Designing a nanobody against the toxin RelE

The target was the addiction module toxin RelE from Phyllobacterium zundukense.

Target sequence: MKQLKFLGDSIKRLRDFPAFARQDAGYQLDKVQRGEEPDDYKPMPSISRGVAEIRIWDDSGTYRLIYTAKMPDAVCVLSVFQKKTQTTRAQEIRLA

Starting nanobody sequence: EVQLVESGGGLVQAGGSLRLSCVASGITVSLSVLAWYRQPPGNERDWVATIYRDKTDYADSVKGRFTVSRDNAKNTLYLQMNSLEPEDTATYYCWDLFNQIWGQGTLVTVSS

Predicted starting complex, target first:
């Protein structure tokens, strides 16, 4: 099982999710740690190969986790955010 | 400080039942993503079940035989294991996703 690592302020942002969204996100990350695919994700080759976006749908809004599992011993969470408009926060993704 | 303490393991005959407990401190089980894993002798840890929110998920090998649940008042996670088979012999671990911590484990031995 791979170790879970949070880059930048991503763990702080994840802990600030509403309780149900945070737990849904945690479940998806648990699946990735054990080598499974998230239930709803999108590859993000525009950032880098092996990078993908987990999509979390909640009553309070839509949440995104940008991650990579290409390393043999780690899953890295690069960026975490709530989608506030149809325009994704490109700054958050680029900092990943 | 987050701690998970498993108990309830033991020796049981095939076809029998056991209930494992995982007492948590430093977290609230109803707000957490918690799982049971098991490590058969000489093998890697295998996922057994996960509980989060009002939802549960199980490995195919245990579906219909094992039930994960929690008691929020006691801050405790449970694994009810029924129709046990010799292949269920393992050390069973409680796991907290957000803190990335394991308990010390409880041994279950299923004899034929």
């Amino acid at each position: 099982m791979k170790q879970l690592k949070f880059l930048g302020d991503s763990i702080k942002r994840l802990r600030d999710f509403p309780a149900f969204a945070r737990q849904d996100a945690g479940y998806q990350l648990d699946k990735v740690q054990r080598g499974e695919e998230p239930d709803d994700y999108k590859p993000m080759p525009s950032i880098s190969r092996g990078v993908a976006e987990i999509r979390i749908w909640d009553d309070s809004g839509t949440y995104r986790l940008i991650y990579t599992a290409k390393m043999p011993d780690a899953v890295c969470v690069l960026s975490v955010f709530q989608k506030k408009t149809q325009t994704t926060r490109a700054q958050e993704i680029r900092l990943a | 400080e987050v701690q998970l303490v498993e108990s309830g393991g033991g020796l049981v005959q095939a076809g029998g039942s056991l209930r494992l407990s995982c007492v948590a401190s430093g977290i609230t089980v109803s707000l957490s993503v918690l799982a049971w894993y098991r490590q058969p002798p000489g093998n890697e840890r295998d996922w057994v079940a996960t509980i989060y929110r009002d939802k549960t998920d199980y490995a195919d090998s245990v579906k219909g035989r094992f039930t994960v649940s929690r008691d929020n008042a006691k801050n405790t996670l449970y694994l009810q294991m029924n129709s046990l088979e010799p292949e269920d012999t393992a050390t069973y671990y409680c796991w907290d996703l957000f803190n990335q911590i394991w308990g010390q484990g409880t041994l279950v031995t299923v004899s034929s």

All structures and binding effects described here were computed, and none was measured.

Step 1 made the swaps L31→E/R53→K (numbering runs sequentially along each chain), and predicted affinity was higher. In CDR1, L31 had only grazed the target's A19, R22 and Q23, whereas E31 formed a backbone hydrogen bond with R22. In CDR2, K53 did what the arginine had done: it lay against the target's F20, Q23 and D24, made a backbone hydrogen bond with Q23 and formed a salt bridge with D24. Both side chains are long and positive, which suits a site with an aromatic ring beside an acid. The pair was carried forward as the working design, though neither swap could be credited alone.

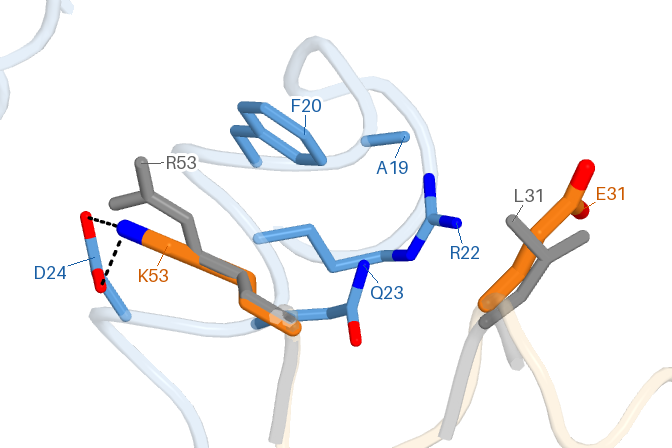
L31→E/R53→K beside the target's A19, F20, R22, Q23 and D24, with old side chains in gray, new ones in orange and target residues in blue. In every panel, a dashed line is a polar contact in that particular model; some don't hold up in repeat predictions, and the text doesn't count them.

Step 2, S30→D/Y52→F, was strongly disfavored by the calculation, which could not place the binder reliably. S30 in CDR1 had only brushed the target's Q23, while Y52 in CDR2 had rested against Q23, D24 and Y27. Phenylalanine keeps the ring but lacks the hydroxyl, and aspartate adds a charge, so either change may have mattered.

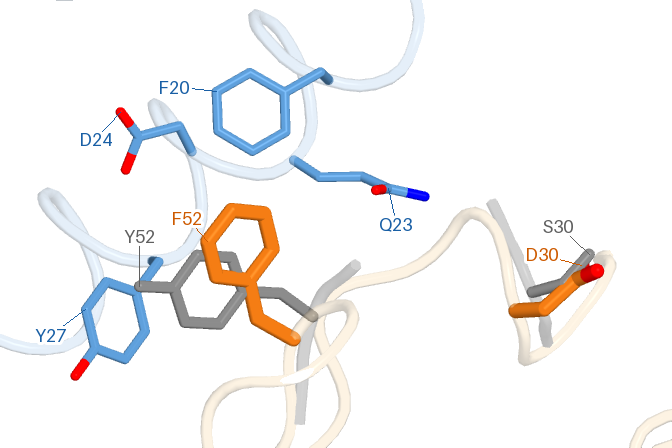
S30→D/Y52→F with the target's F20, Q23, D24 and Y27.

Step 3 tried E31→Y/Y52→N, and predicted affinity was much lower. No dependable complex emerged. Asparagine offers far less surface than tyrosine to the target's Q23, D24 and Y27, and the other swap put a bulky ring where the binder had hydrogen-bonded with the target's R22.

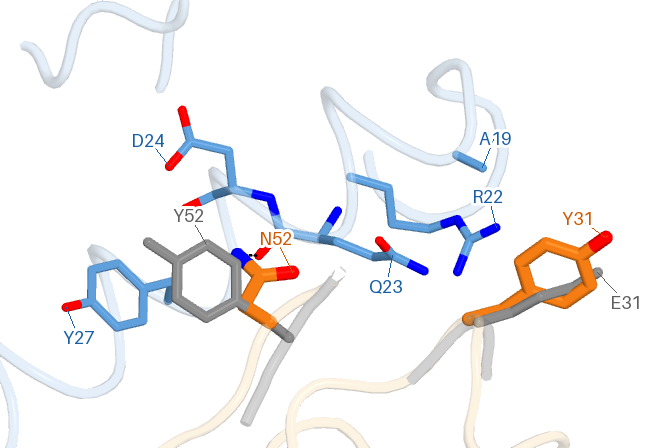
E31→Y/Y52→N with the target's A19, R22, Q23, D24 and Y27.

In step 4, Y52→F/K53→P was heavily disfavored by the calculation, and the binding geometry was uncertain. Proline cannot form the salt bridge that K53 had made with the target's D24, and it constrains the backbone, so it may have disturbed CDR2.

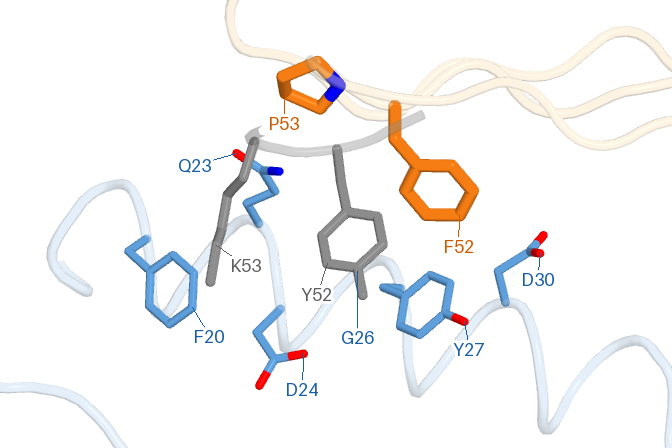
Y52→F/K53→P with the target's F20, Q23, D24 and Y27.

Step 5, Y52→T/L97→S, left predicted affinity about the same. T52 reached only the target's Y27. In CDR3, L97 had lain against the target's G26, L29 and D30, and S97 instead hydrogen-bonded with D30 and the backbone of G26. The binder's Y37 and T50 lost their hydrogen bonds to D30, while its D54 and K55 met the target's F20 and Y27, respectively. Gains and losses may have cancelled, and the working design stayed unchanged.

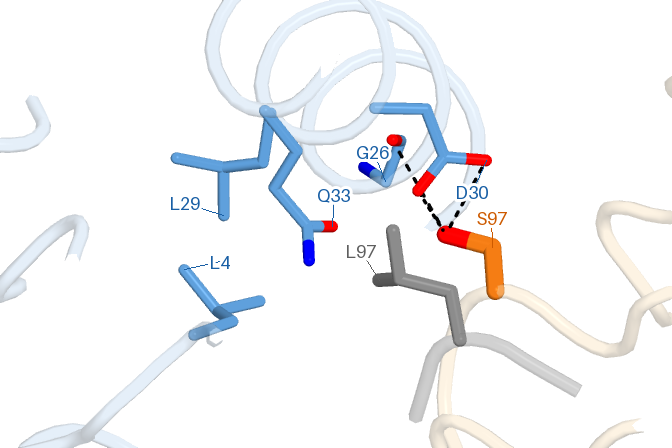
L97→S with the target's L4, G26, L29, D30 and Q33.

With S32→L/N99→L in step 6, predicted affinity was far lower, and no trustworthy structure resulted. N99 in CDR3 had hydrogen-bonded with the target's R15, which a leucine side chain cannot do. S32 in CDR1 had scarcely reached the target's Q23, and a larger residue there may have crowded the loop.

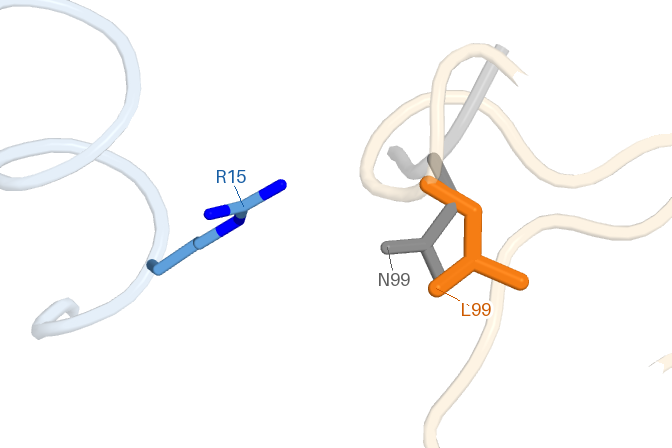
N99→L with the target's R15.

Step 7 introduced K53→I/Q100→F, which the calculation strongly disfavored. The binder's placement was unresolved. Isoleucine removed the positive partner of the target's D24, while phenylalanine put a rigid ring in CDR3 where a flexible, polar glutamine had touched the target's L4.

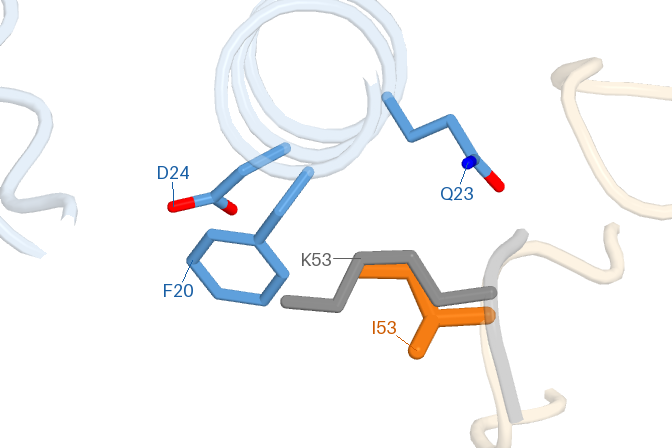
K53→I with the target's F20, Q23 and D24.

For step 8, Y52→V/D57→E, predicted affinity was much lower. V52 still touched the target's Q23 and Y27 but missed D24. In CDR2, E57 kept the aspartate's contact and hydrogen bond with Y27. Elsewhere, the binder's K55 reached Y27, but its Y37 lost a hydrogen bond to the target's D30, K53 lost its backbone bond with Q23, and Q100 left L4. These scattered losses suggest a wider loosening of the fit.

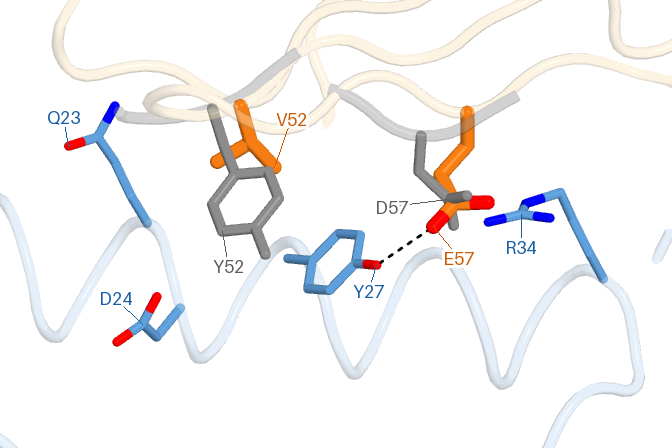
Y52→V/D57→E with the target's Q23, D24, Y27 and R34.

Step 9, S30→Y/Y52→T, was disfavored by the calculation. Despite its size, Y30 touched the target's Q23 as faintly as serine had, and T52 again reached only Y27. The binder's K53 stopped lying against the target's F20, Q23 and D24, although D54 met F20, and K55 met Y27 and formed a salt bridge with D24. The same threonine had been part of a neutral pair in step 5, so the accompanying swap evidently mattered.

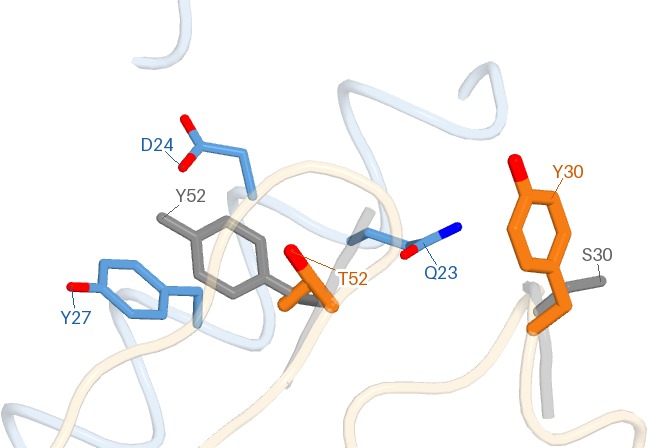
S30→Y/Y52→T with the target's Q23, D24 and Y27.

Step 10 made Y52→M/F98→I, and predicted affinity was far lower. The model settled on no clear arrangement. F98 in CDR3 had nestled against the target's L14, R22 and G26, with a backbone hydrogen bond to R15. Both replacements were hydrophobic, but neither had a flat ring, so shape may matter here as well as hydrophobicity.

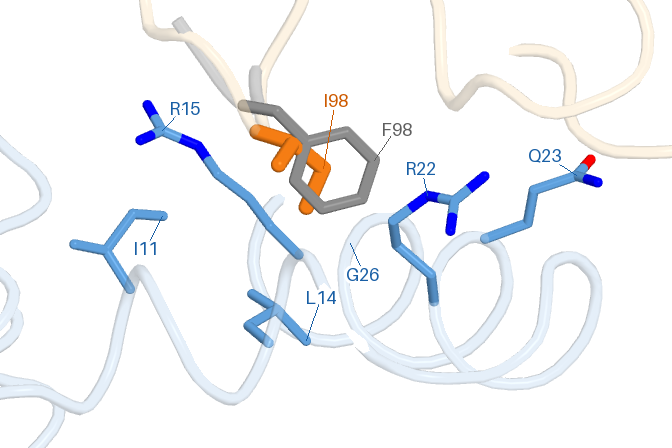
F98→I with the target's I11, L14, R15, R22, Q23 and G26.

The calculation sharply disfavored step 11, Y52→R/D57→A, and gave no reliable complex. Arginine might in principle have paired with the target's D24, but the swaps removed both a ring that touched the target's Y27 and a side chain that could hydrogen-bond with it.

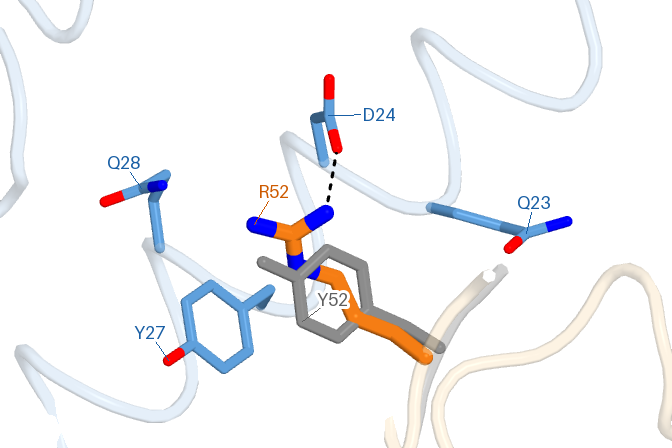
Y52→R with the target's Q23, D24, Y27 and Q28.

In step 12, K53→H/L97→T made little difference to predicted affinity. H53 kept the lysine's contacts with the target's F20, Q23 and D24, with a hydrogen bond to D24 replacing the salt bridge. T97 touched the target's G26 and D30 but not L29, and the binder's T50 lost its hydrogen bond to D30. A full positive charge at position 53 thus seemed dispensable when a polar link remained. Neither swap was kept.

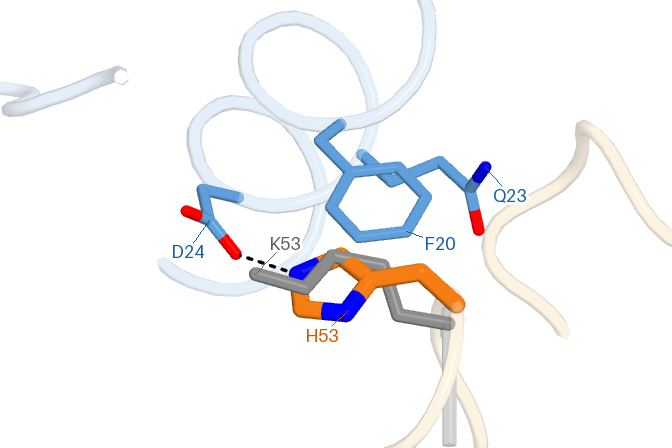
K53→H with the target's F20, Q23 and D24.

Step 13, D57→S/L97→E, was favored by the calculation. S57 preserved the contact and hydrogen bond with the target's Y27 without carrying a charge. E97 lay against the target's G26 and D30 and hydrogen-bonded with the backbone of D30, but it missed L29 and brought two negative charges close together. The binder's T50 lost its bond to D30, and F98 exchanged the target's L14 for Q23. These mixed changes do not clearly explain the gain. Both swaps entered the working design.

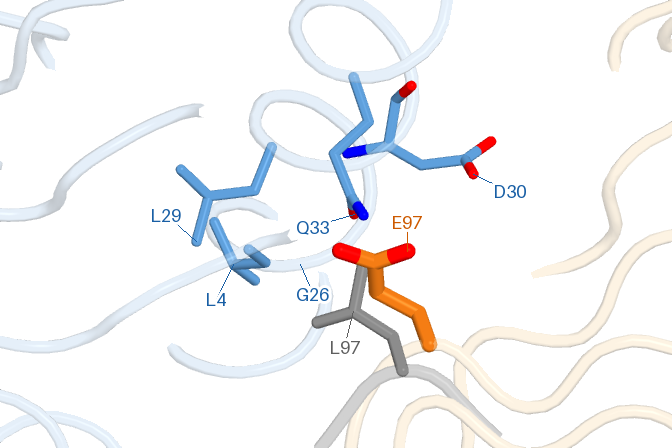
L97→E with the target's L4, G26, L29, D30 and Q33.

Step 14 tried K53→Y/S57→W, and predicted affinity was much lower. The binder could not be positioned with confidence. Two large rings in CDR2 replaced the residues that had bonded with the target's D24 and Y27, and they may have been too bulky.

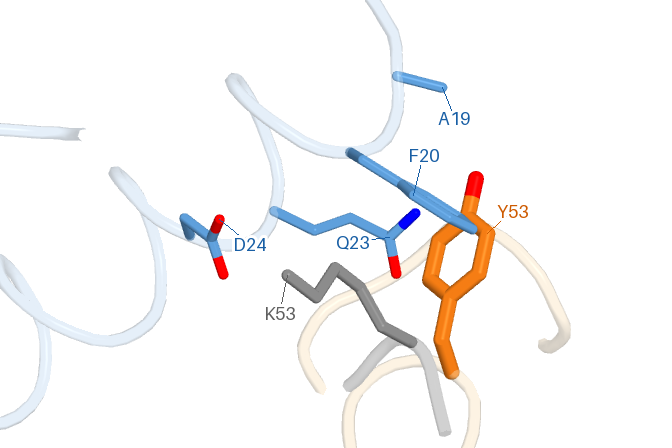
K53→Y, with the variant laid onto the earlier design's pose, beside the target's A19, F20, Q23 and D24.

In step 15, E31→V/W95→M was strongly disfavored by the calculation, which yielded no dependable structure. By then E31 only skimmed the target's R22 and Q23. W95 in CDR3 had lain against the target's M1 and hydrogen-bonded with D30. Methionine lacks tryptophan's broad ring and its NH donor, making this the likelier, though unproven, cause.

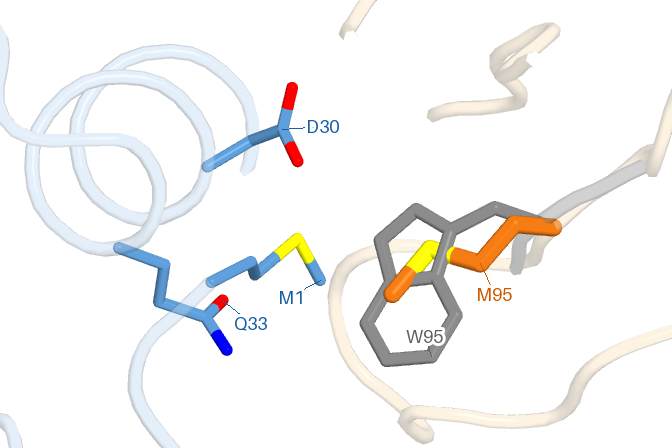
W95→M, with the variant laid onto the earlier design's pose, beside the target's M1, D30 and Q33.

With Y52→F/Q100→M in step 16, predicted affinity was lower. The binder adopted a different pose. Q100 had touched the target's L4 and hydrogen-bonded with Q33, whereas M100 lay among F6, L14, R22 and A25, with a backbone bond to R15. F52 kept the target's Y27 but lost Q23. New hydrophobic contacts apparently did not make up for leaving the earlier arrangement.

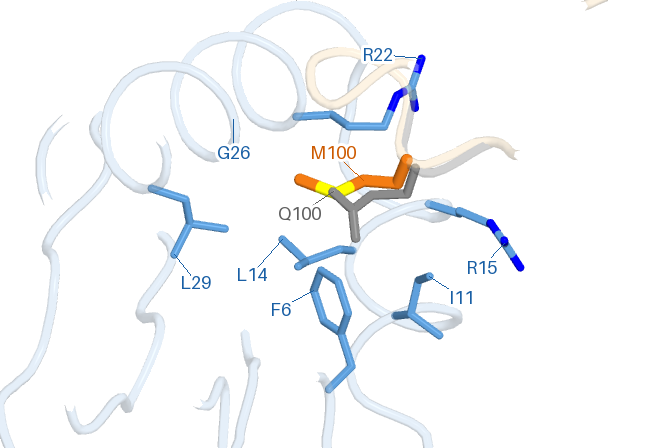
Q100→M, with the old binder laid onto the new pose, beside the target's F6, L14, R15, R22 and G26.

Step 17 made S32→G/E97→F, and predicted affinity was higher. G32, like serine, only grazed the target's Q23. F97 gave up the glutamate's hydrogen bond but removed the like charge beside the target's D30, and it spread across L4, G26, L29 and D30. The binder's F98 also regained the target's L14. Glycine leaves the helix surface open at G26, so a ring plausibly fits there between the leucines, although the swap at position 32 may also have contributed. Both swaps were carried forward.

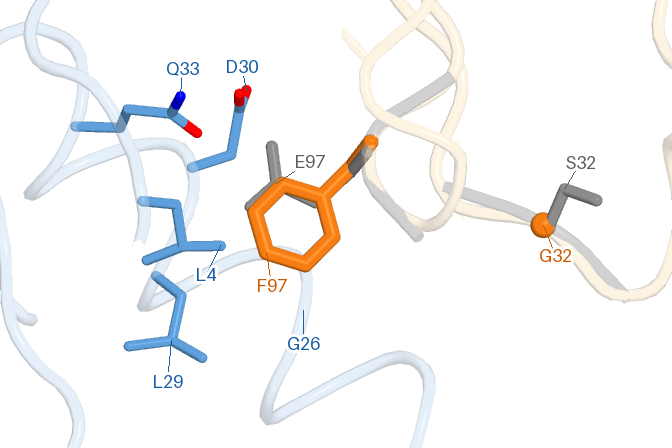
S32→G/E97→F with the target's L4, G26, L29, D30 and Q33.

Step 18, G32→M/Y52→S, was heavily disfavored by the calculation. M32 still only brushed the target's Q23, and S52 reduced the tyrosine's contacts to faint touches on Q23 and Y27. The binder's K53 no longer lay against the target's Q23 and D24, and Y37 left R34. New polar links from the binder's S30, T50 and K55 to Q23, D30 and D24, respectively, evidently did not compensate.

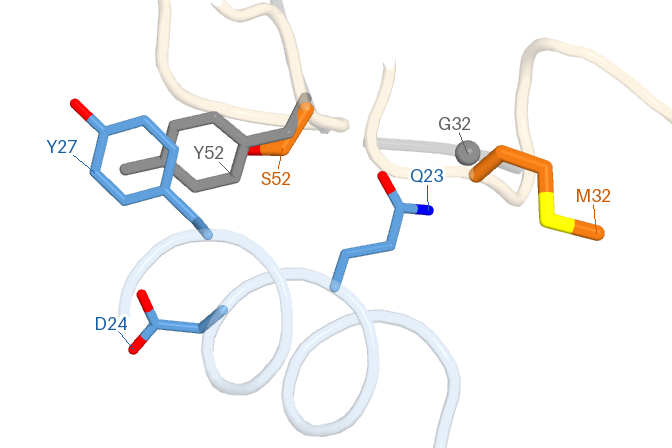
G32→M/Y52→S with the target's Q23, D24 and Y27.

The best design was therefore the one from step 17, which differed from the start by L31→E/S32→G/R53→K/D57→S/L97→F. Its predicted affinity was far higher than the starting nanobody's, and its interface was modelled with confidence.

Final sequence: EVQLVESGGGLVQAGGSLRLSCVASGITVSEGVLAWYRQPPGNERDWVATIYKDKTSYADSVKGRFTVSRDNAKNTLYLQMNSLEPEDTATYYCWDFFNQIWGQGTLVTVSS

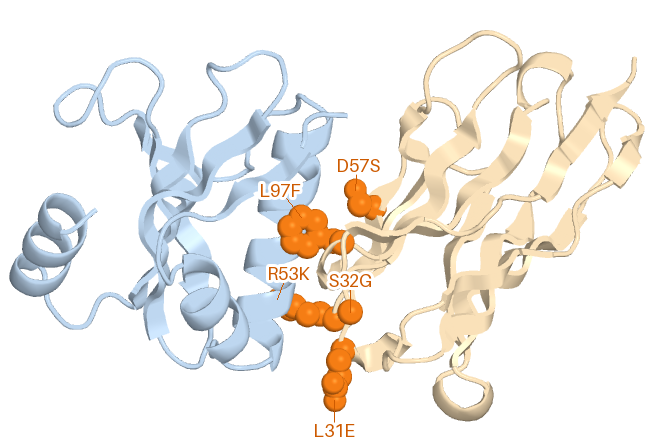
The whole final complex, with the target in pale blue, the binder in pale orange and the side chains that differ from the start as orange spheres.

The predictions favored a binder that covered the target's helix from F20 to R34, along with M1, L4 and L14. In CDR3 they favored aromatic rings: F97 and F98 over the target's G26 and nearby leucines, and W95 against M1 with a hydrogen bond to D30. Position 97 also tolerated polar residues, and the binder's Q100 supplied a polar partner for the target's Q33. In CDR2 they favored tyrosine at 52 across the target's Q23, D24 and Y27, lysine or a similar hydrogen-bond donor at 53 for D24, and a small polar residue at 57 for Y27. The binder's V33 and T50 added contact with the helix, while framework residues Y37, W47 and W102 covered the target's D30, R34 and M1.

The calculations argued against losing the rings at binder positions 52, 95 and 98, placing proline, isoleucine or tyrosine at 53, putting hydrophobic residues at 99 or 100, and enlarging the residues at 30 and 32. No pair that replaced Y52 was favored, although one was neutral. Since every step changed two residues, each of these preferences is an inference from paired swaps.